A binder for this site on the bacterial 4-vinyl reductase 4VR domain-containing protein faces a mixed chemical problem. Arginines and aspartates lie among small, aliphatic and aromatic residues, so it must pair opposite charges and cover nonpolar surface without burying an unpartnered charge. Every structure and binding effect described here was computed, and none was measured.

Target sequence: MPTIQEQLLASILRGDQQVANREHLGAMVPIQLFQAMRLVGMGSAIQDMVGDGADALVYRSGQSLGEILGKAVLPQADNDLGKYVGLIRAVCLQLSIGQVVVEKVALQDDLIRLRVDECVSCAGIEAADHPICHFEAGMVGGIVRTFTKTSVRAIETRCNATGDGTCGIDVHILNRQ

Starting design, a 68-residue helical minibinder: MTAEELLKKAEEIAKNGNIYDIEVYYDFLLGYAEAKIRNSKGDPEILKLWEEAKEIVEKEYKEALKKQ

The two are predicted to dock like this:
């Protein structure tokens, strides 16, 4: 019997538009459901438990998703970064996470820069005093880690919630061989 | 957690952890220090303390990864 994760990945890769037991409500949910779970539900409970470490835990949860998605598409990428990111972009569009775009590949500087347009965590949120898309920063980090097979750290340097019009993420490679 | 406690935890993970432990815990420690910097409200002593701690942890993280 496939695991929950395996069933979910198969549904994503098939592009399922119908979901059993959602005959009336359909497969789509409002963005506010995700944002309430991400920004409100996870925020206060995690903050109460670990204090200033809360954002790091959200980052790690995103990295887990990025690795899972990356591993699912990596065999089809033929060891080509452009093809890999194209496959990732398609999955992220299917899930309405955002539009993933590579802005710069500067491996001599241990840097890959990406952006996530229309990012699900921060769309419609304004007046934050710092970037808030910790989940998506982690996800982009996990995506890059999976391709490069290196330890990485992703930093969101631009955020729609701080007025930058997109979510820009710098991925630093920590142990390039 | 204080900056001293954070640095001590980083040393323990570097000595005792596998690559997974190092990645998981150093990401947490760096995120913690970053949040302290953001929450400093511009206090130069808090900024200096936590920026120095963050820099040390970043260096130790890269060194710990080299040993794997």
């Amino acid at each position: 019997m496939p695991t929950i994760q395996e069933q979910l990945l198969a549904s994503i890769l098939r592009g399922d538009q119908q979901v059993a037991n959602r005959e009336h409500l359909g497969a789509m949910v409002p963005i506010q459901l995700f944002q309430a779970m991400r920004l409100v539900g996870m925020g206060s409970a995690i903050q109460d438990m670990v204090g200033d470490g809360a954002d790091a835990l959200v980052y790690r949860s995103g990295q887990s998703l990025g690795e899972i998605l990356g591993k699912a598409v990596l065999p089809q990428a033929d060891n080509d970064l452009g093809k890999y990111v194209g496959l990732i972009r398609a999955v992220c569009l299917q899930l309405s996470i955002g539009q993933v775009v590579v802005e710069k590949v500067a491996l001599q500087d241990d840097l890959i820069r990406l952006r996530v347009d229309e990012c699900v965590s921060c769309a419609g949120i304004e007046a934050a005093d710092h970037p808030i898309c910790h989940f998506e920063a982690g996800m982009v980090g996990g995506i890059v880690r999976t391709f490069t097979k290196t330890s990485v750290r992703a930093i969101e340097t631009r955020c729609n919630a701080t007025g930058d019009g997109t979510c820009g993420i710098d991925v630093h490679i920590l142990n390039r061989q | 957690m204080t900056a001293e406690e954070l640095l001590k935890k980083a040393e323990e993970i570097a000595k005792n952890g596998n690559i997974y432990d190092i990645e998981v815990y150093y990401d947490f420690l760096l995120g913690y220090a970053e949040a302290k910097i953001r929450n400093s409200k511009g206090d130069p002593e808090i900024l200096k303390l936590w920026e120095e701690a963050k820099e040390i942890v970043e260096k130790e993280y890269k060194e710990a990864l080299k040993k794997q």

Each design was made by substituting binder residues in the current lead, initially the starting design, and was compared with that lead.

## Design 1: positions 27 and 28

Against the current lead, tyrosine in place of Asp27 and histidine in place of Phe28 were predicted to make a far poorer binder. Asp27 had formed salt bridges with the target's Arg60 and Arg153, while Phe28 lay against its Gly53, Ala56 and Leu57. The variant could not be placed reliably, so its contacts were unknown. Losing a charge and putting a polar ring on a nonpolar patch could both have hurt.

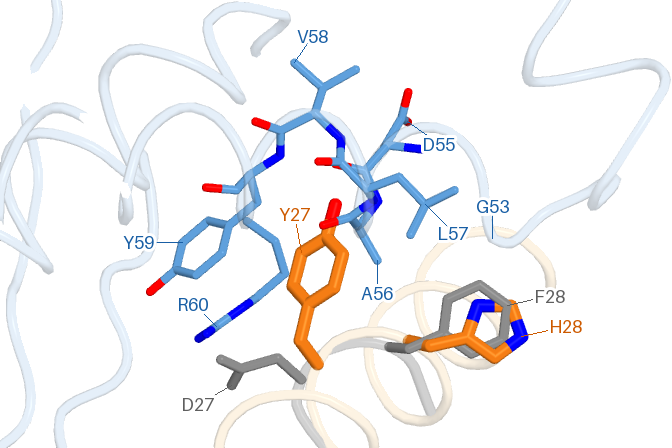
Tyr27 and His28 overlaid on the earlier pose near the target's Ala56, Leu57 and Arg60, with old side chains gray, new ones orange and target residues blue. These views use one predicted model apiece and draw its polar contacts as dashes; the text follows the consensus of the predictions, so the two can differ.

## Design 2: positions 24 and 38

With alanine in place of Val24 and glutamate in place of Arg38, the modelled binder engaged the target much less strongly than the lead. Val24 had touched the target's Arg60, and Arg38 had paired with its Asp55 and rested on its His130. No trustworthy complex emerged, but reversing the charge opposite an aspartate plausibly turned attraction into repulsion.

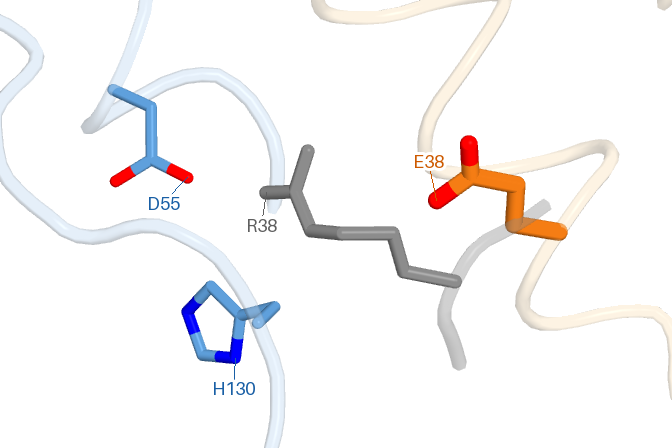
Glutamate in place of Arg38, with the target's Asp55 and His130.

## Design 3: positions 20, 32 and 34

Asparagine in place of Tyr20, arginine in place of Tyr32 and serine in place of Glu34 rendered the binder far less potent in prediction. Tyr20 had only grazed the target's Arg60, whereas Tyr32 covered its Asp52 and Gly53, and Glu34 paired with its Arg153. The new arrangement was uncertain. A flexible arginine may have been a poor replacement for a flat ring over glycine's exposed backbone.

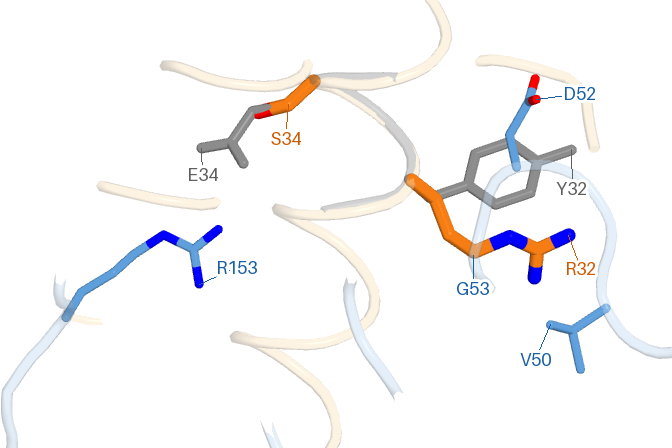
Arg32 and Ser34 overlaid on the earlier pose, with the target's Asp52, Gly53 and Arg153.

## Design 4: positions 23 and 31

Versus the lead, a design with asparagine in place of Glu23 and aspartate in place of Gly31 was predicted to bind much worse. Glu23 had made a salt bridge to the target's Arg145 and a hydrogen bond to its Ser151. Gly31 had brushed the target's Asp52, Ala56 and Arg153. The model settled on no dependable pose. Asparagine cannot form a salt bridge, and the added acid may have sat uneasily near the target's aspartates.

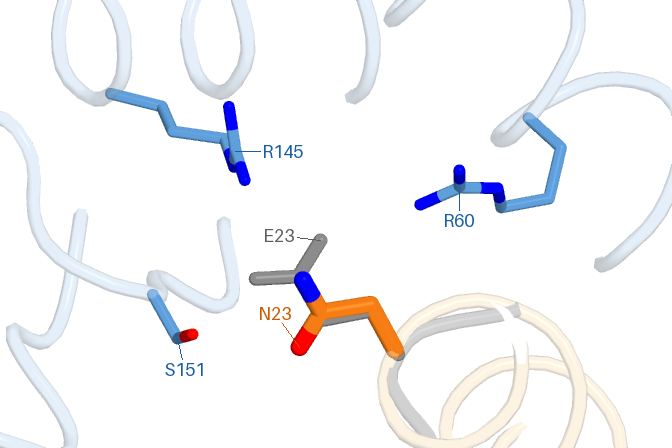
Asn23 overlaid on the earlier pose, with the target's Arg60, Arg145 and Ser151.

## Design 5: positions 23 and 27

Incorporating arginine in place of Glu23 and asparagine in place of Asp27 sharply reduced predicted affinity. The two acids had together engaged the target's Arg145, Arg60 and Arg153. Although the variant's contacts remained unresolved, a cation and a neutral amide would be expected to suit this basic patch poorly.

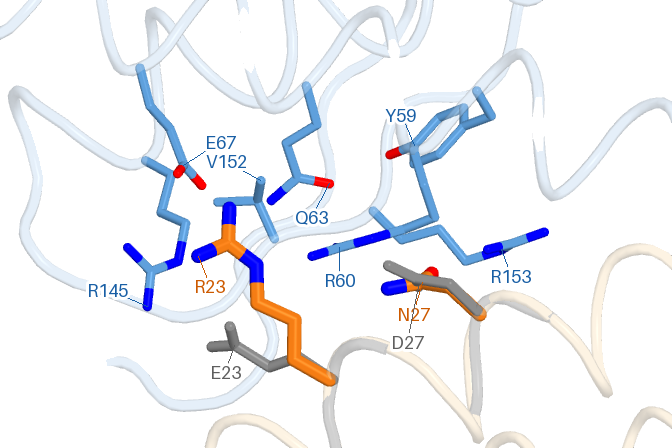
Arg23 and Asn27 overlaid on the earlier pose, with the target's Arg60, Arg145 and Arg153.

## Design 6: positions 19, 23 and 65

Valine in place of Ile19, leucine in place of Glu23 and proline in place of Leu65 left a much poorer predicted binder than the lead, with no reliable docking. Ile19 had only skimmed the target's Ser151, but Leu65 had nestled against its Ser151, Leu174 and Asn175. Proline may have disturbed the end of the binder's third helix, while leucine could reproduce neither polar interaction of Glu23.

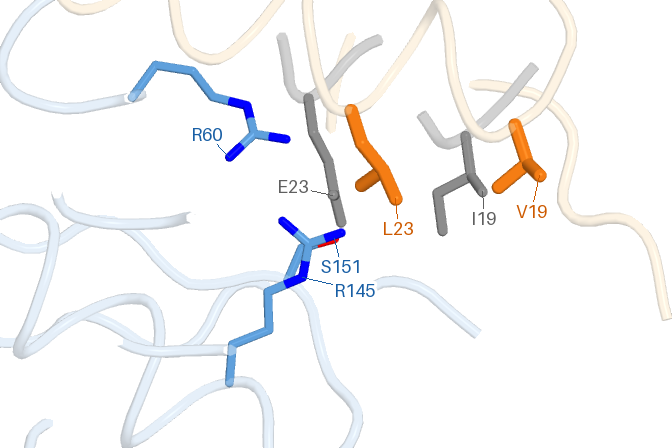
Val19 and Leu23, with the target's Arg60, Arg145 and Ser151.

## Design 7: positions 31 and 32

The variant with proline in place of Gly31 and lysine in place of Tyr32 engaged the target far less strongly than the lead in the calculations. Its position on the target was doubtful. Proline lacks the backbone NH that a helix needs and may have kinked the binder's second helix, which carried most of the interface. Lysine also removed the ring covering the target's Asp52 and Gly53.

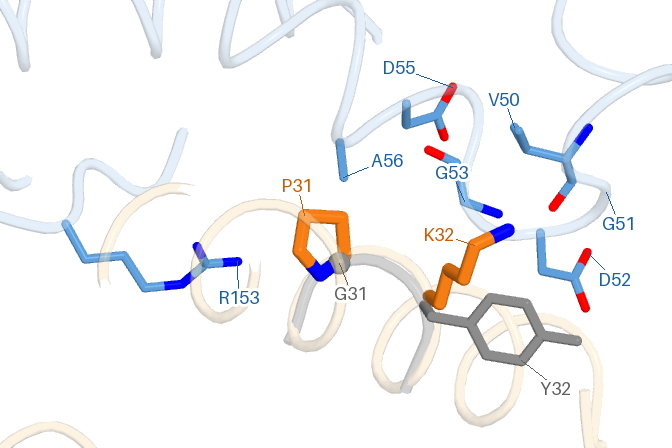
Pro31 and Lys32 overlaid on the earlier pose, with the target's Asp52, Gly53 and Ala56.

## Design 8: positions 23, 27 and 61

Aspartate in place of Glu23, glutamate in place of Asp27 and phenylalanine in place of Tyr61 rendered the modelled binder less potent. The drop was clear, though smaller than the earlier ones, and the pose was again uncertain. Both charges survived, but one acid was shortened and the other lengthened, suggesting that reach toward the target's arginines mattered too. Tyr61, which had leaned on the target's Leu174, lost only its hydroxyl.

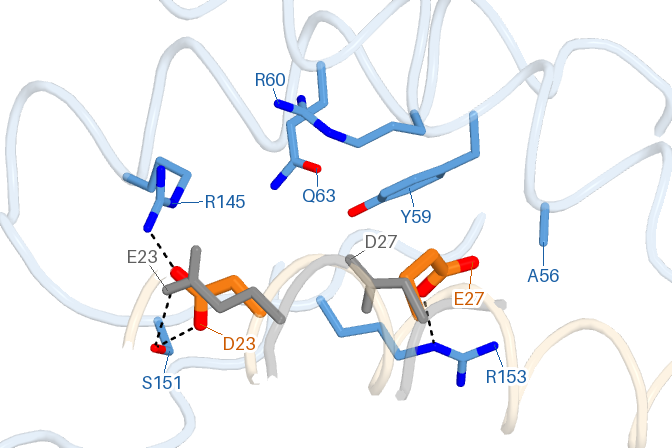
Asp23 and Glu27, with the target's Arg60, Arg145 and Arg153.

## Design 9: positions 23, 28 and 61

Versus the lead, aspartate in place of Glu23, glutamine in place of Phe28 and glutamate in place of Tyr61 gave far worse predicted binding and no credible complex. Asp23 had also appeared in the milder loss of design 8. The steeper fall may therefore have reflected putting polar side chains where rings had covered the target's Ala56, Leu57 and Leu174.

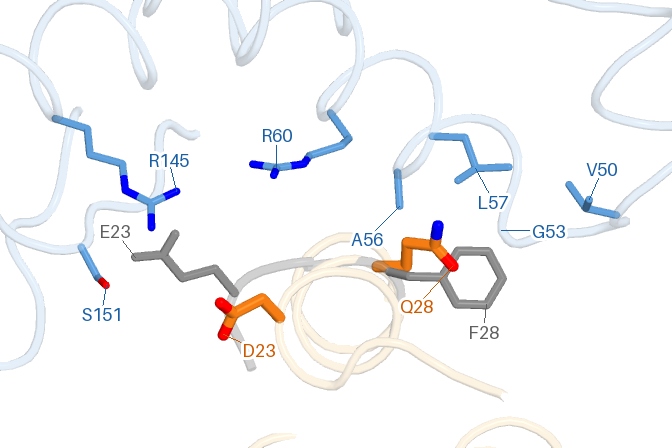
Asp23 and Gln28, with the target's Ala56, Leu57, Arg145 and Ser151.

## Design 10: positions 24 and 38

Incorporating glutamine in place of Val24 and glycine in place of Arg38 greatly reduced computed affinity, leaving the binding mode unclear. Glycine could reach neither Asp55 nor His130 on the target, and it tends to loosen helices. Unlike design 2, this added no opposing charge, so losing the arginine may have been costly in itself, although glutamine beside the target's Arg60 could have contributed.

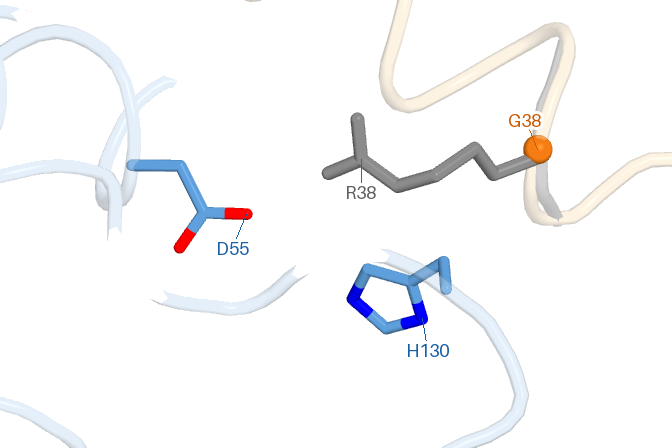
Gly38 overlaid on the earlier pose, with the target's Asp55 and His130.

## Design 11: positions 23 and 35

Against the lead, arginine in place of Glu23 and glycine in place of Ala35 were predicted to leave a much poorer binder. No convincing pose was found. As in design 5, arginine probably faced a like charge in the target's Arg145. Glycine, meanwhile, removed the methyl group that had touched the target's Asp52.

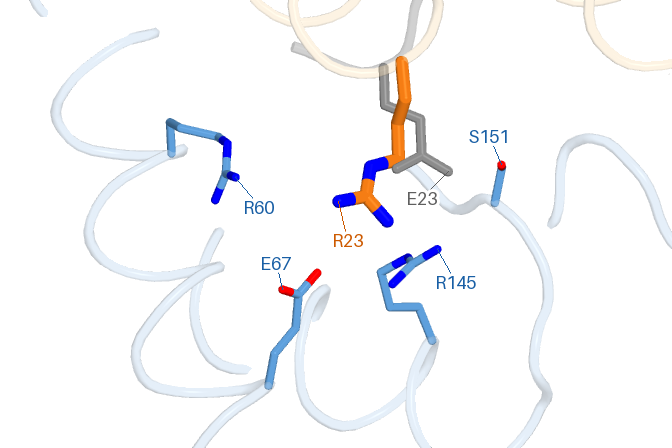
Arginine in place of Glu23, with the target's Arg60, Arg145 and Ser151.

## Design 12: positions 27 and 32

With glutamate in place of Asp27 and histidine in place of Tyr32, the binder was expected to engage the target far less strongly than the lead. Its contacts could not be established. The longer acid may have fitted poorly against the target's Arg60, and the smaller, more polar ring may have covered its Asp52 and Gly53 less well. The starting design was still the lead.

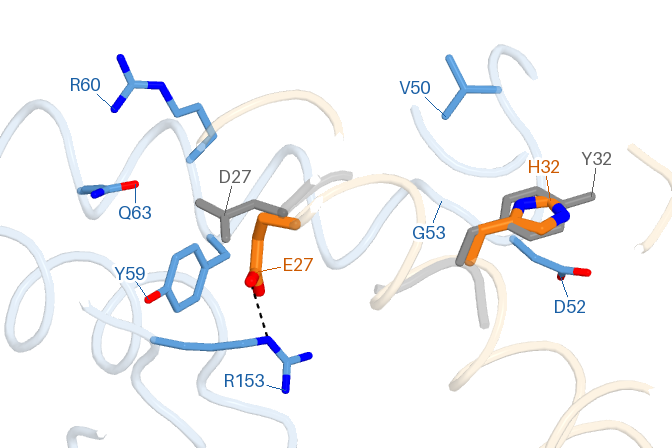
Glu27 and His32, with the target's Asp52, Gly53, Arg60 and Arg153.

## Design 13: positions 20, 24 and 31

Lysine in place of Tyr20, alanine in place of Val24 and phenylalanine in place of Gly31 rendered the binder more potent in prediction, and this design became the lead. Where glycine had made only glancing contact, Phe31 packed against the target's Asp55, Ala56, Tyr59 and His134, apparently filling vacant space. Lys20 formed a salt bridge with the target's Glu67 but also approached its like-charged Arg145. Ala24 kept only a light touch on the target's Arg60.

Nearby contacts shifted too. The target's Arg153 lost its salt bridge to the binder's Asp27 and gained one to the binder's Glu58, with the binder's Lys54 close by. Asp27 gained packing against the target's Tyr59, and the binder's Asn39 lost a hydrogen bond to the target's Asp52.

The new ring was a plausible source of the gain, but no variant isolated it. Because Ala24 was tolerated here, Glu38 became the likelier cause of the loss in design 2.

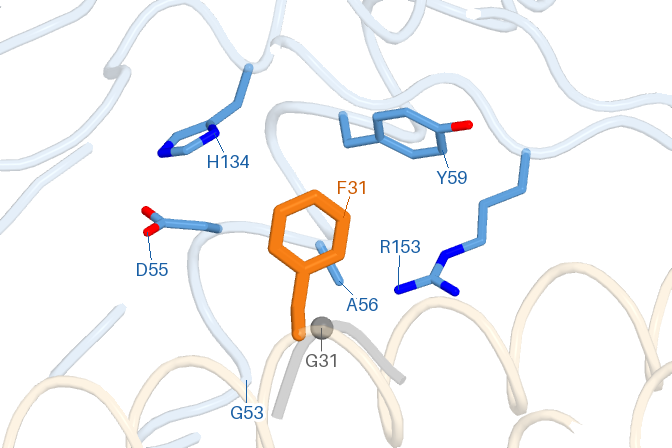
Phenylalanine in place of Gly31, with the target's Asp55, Ala56, Tyr59 and His134.

## Design 14: positions 27, 31 and 32

Versus the current lead, isoleucine in place of Asp27, tryptophan in place of Phe31 and threonine in place of Tyr32 were predicted to bind much worse, and were not kept. The complex was too uncertain to interpret. Isoleucine could not pair with the target's Arg60, and threonine offered little cover for its Asp52 and Gly53. Tryptophan might have been too bulky, but its own effect could not be separated.

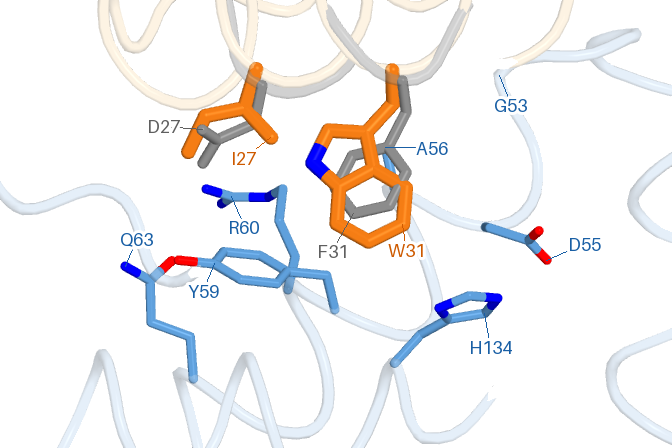
Ile27 and Trp31, with the target's Ala56, Tyr59, Arg60 and His134.

## Design 15: positions 43 and 60

Incorporating asparagine in place of Asp43 and methionine in place of the binder's Glu60 boosted predicted affinity, and both were carried forward. Neither position, one in a loop and one in the third helix, touched the target consistently before or after. The binder's Glu34 even lost its salt bridge to the target's Arg153, so the contacts did not explain the gain.

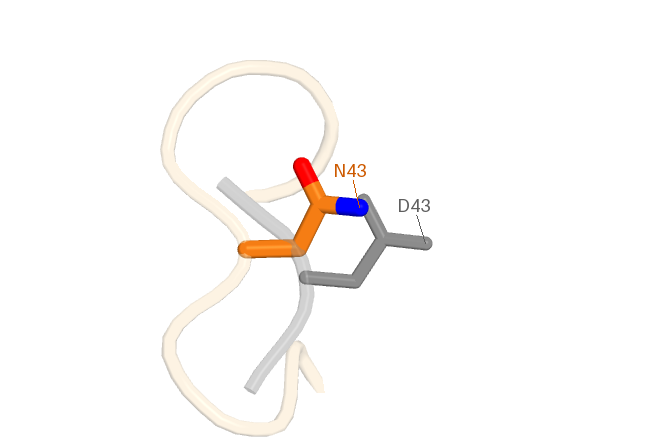
Asparagine in place of Asp43, with no target residue near enough to be drawn.

## Design 16: positions 46 and 51

Against the current lead, lysine in place of Ile46 and lysine in place of Glu51 were predicted to make a better binder, and both were retained. These third-helix positions had no lasting contact with the target in either form. As in design 15, the net charge became more positive, but an effect through overall charge or helix stability remained conjecture.

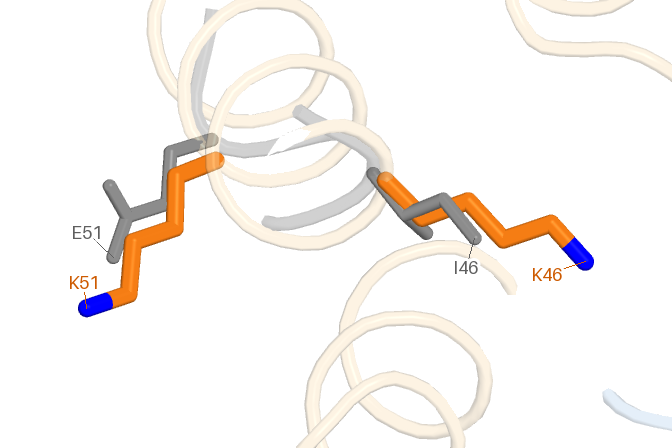
Lys46 and Lys51, with no target residue near enough to be drawn.

## The resulting binder

Design 16 was the best overall, combining the substitutions of designs 13, 15 and 16. It was predicted to bind far better than the starting design, with a confidently modelled interface.

Final sequence: MTAEELLKKAEEIAKNGNIKDIEAYYDFLLFYAEAKIRNSKGNPEKLKLWKEAKEIVEKMYKEALKKQ

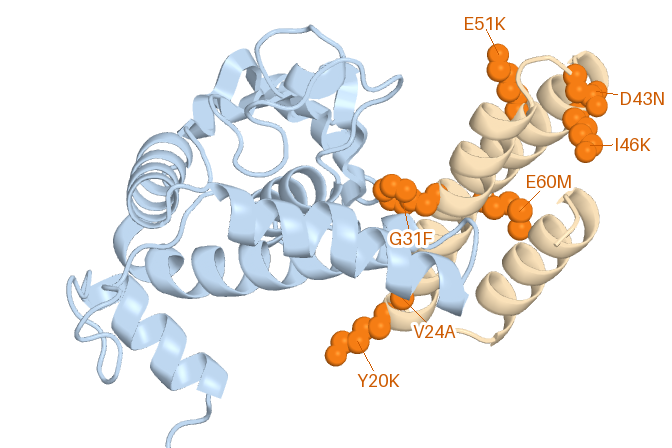
The whole final complex, with the target pale blue, the binder pale orange and the side chains that differ from the start as orange spheres.

## What the predictions favor

Because substitutions always came in groups, these preferences are inferences. The predictions favored charges matched to the target in sign and probably in reach: binder Glu23 for the target's Arg145 and Ser151, Asp27 for its Arg60, Arg38 for its Asp55 and Lys36 for its Asp52. The partner of the target's Arg153 seemed more negotiable, ending as the binder's Glu58. The salt bridge from the binder's Lys20 did not persist in the final model.

Between these charges, the predictions favored aromatic rings on the binder: Phe28 over the target's Val50, Gly53, Ala56 and Leu57, Phe31 against its Tyr59 and His134, and Tyr32 over its Asp52 and Gly53. The binder's Tyr61 and Leu65 added nonpolar cover for the target's Leu174, and alanine sufficed at binder position 24.

The changes to avoid, by these predictions, were removing or reversing the charges at binder positions 23, 27 and 38, resizing those two acids, exchanging the interface rings for more polar side chains, and putting proline or new glycines into the contacting helices.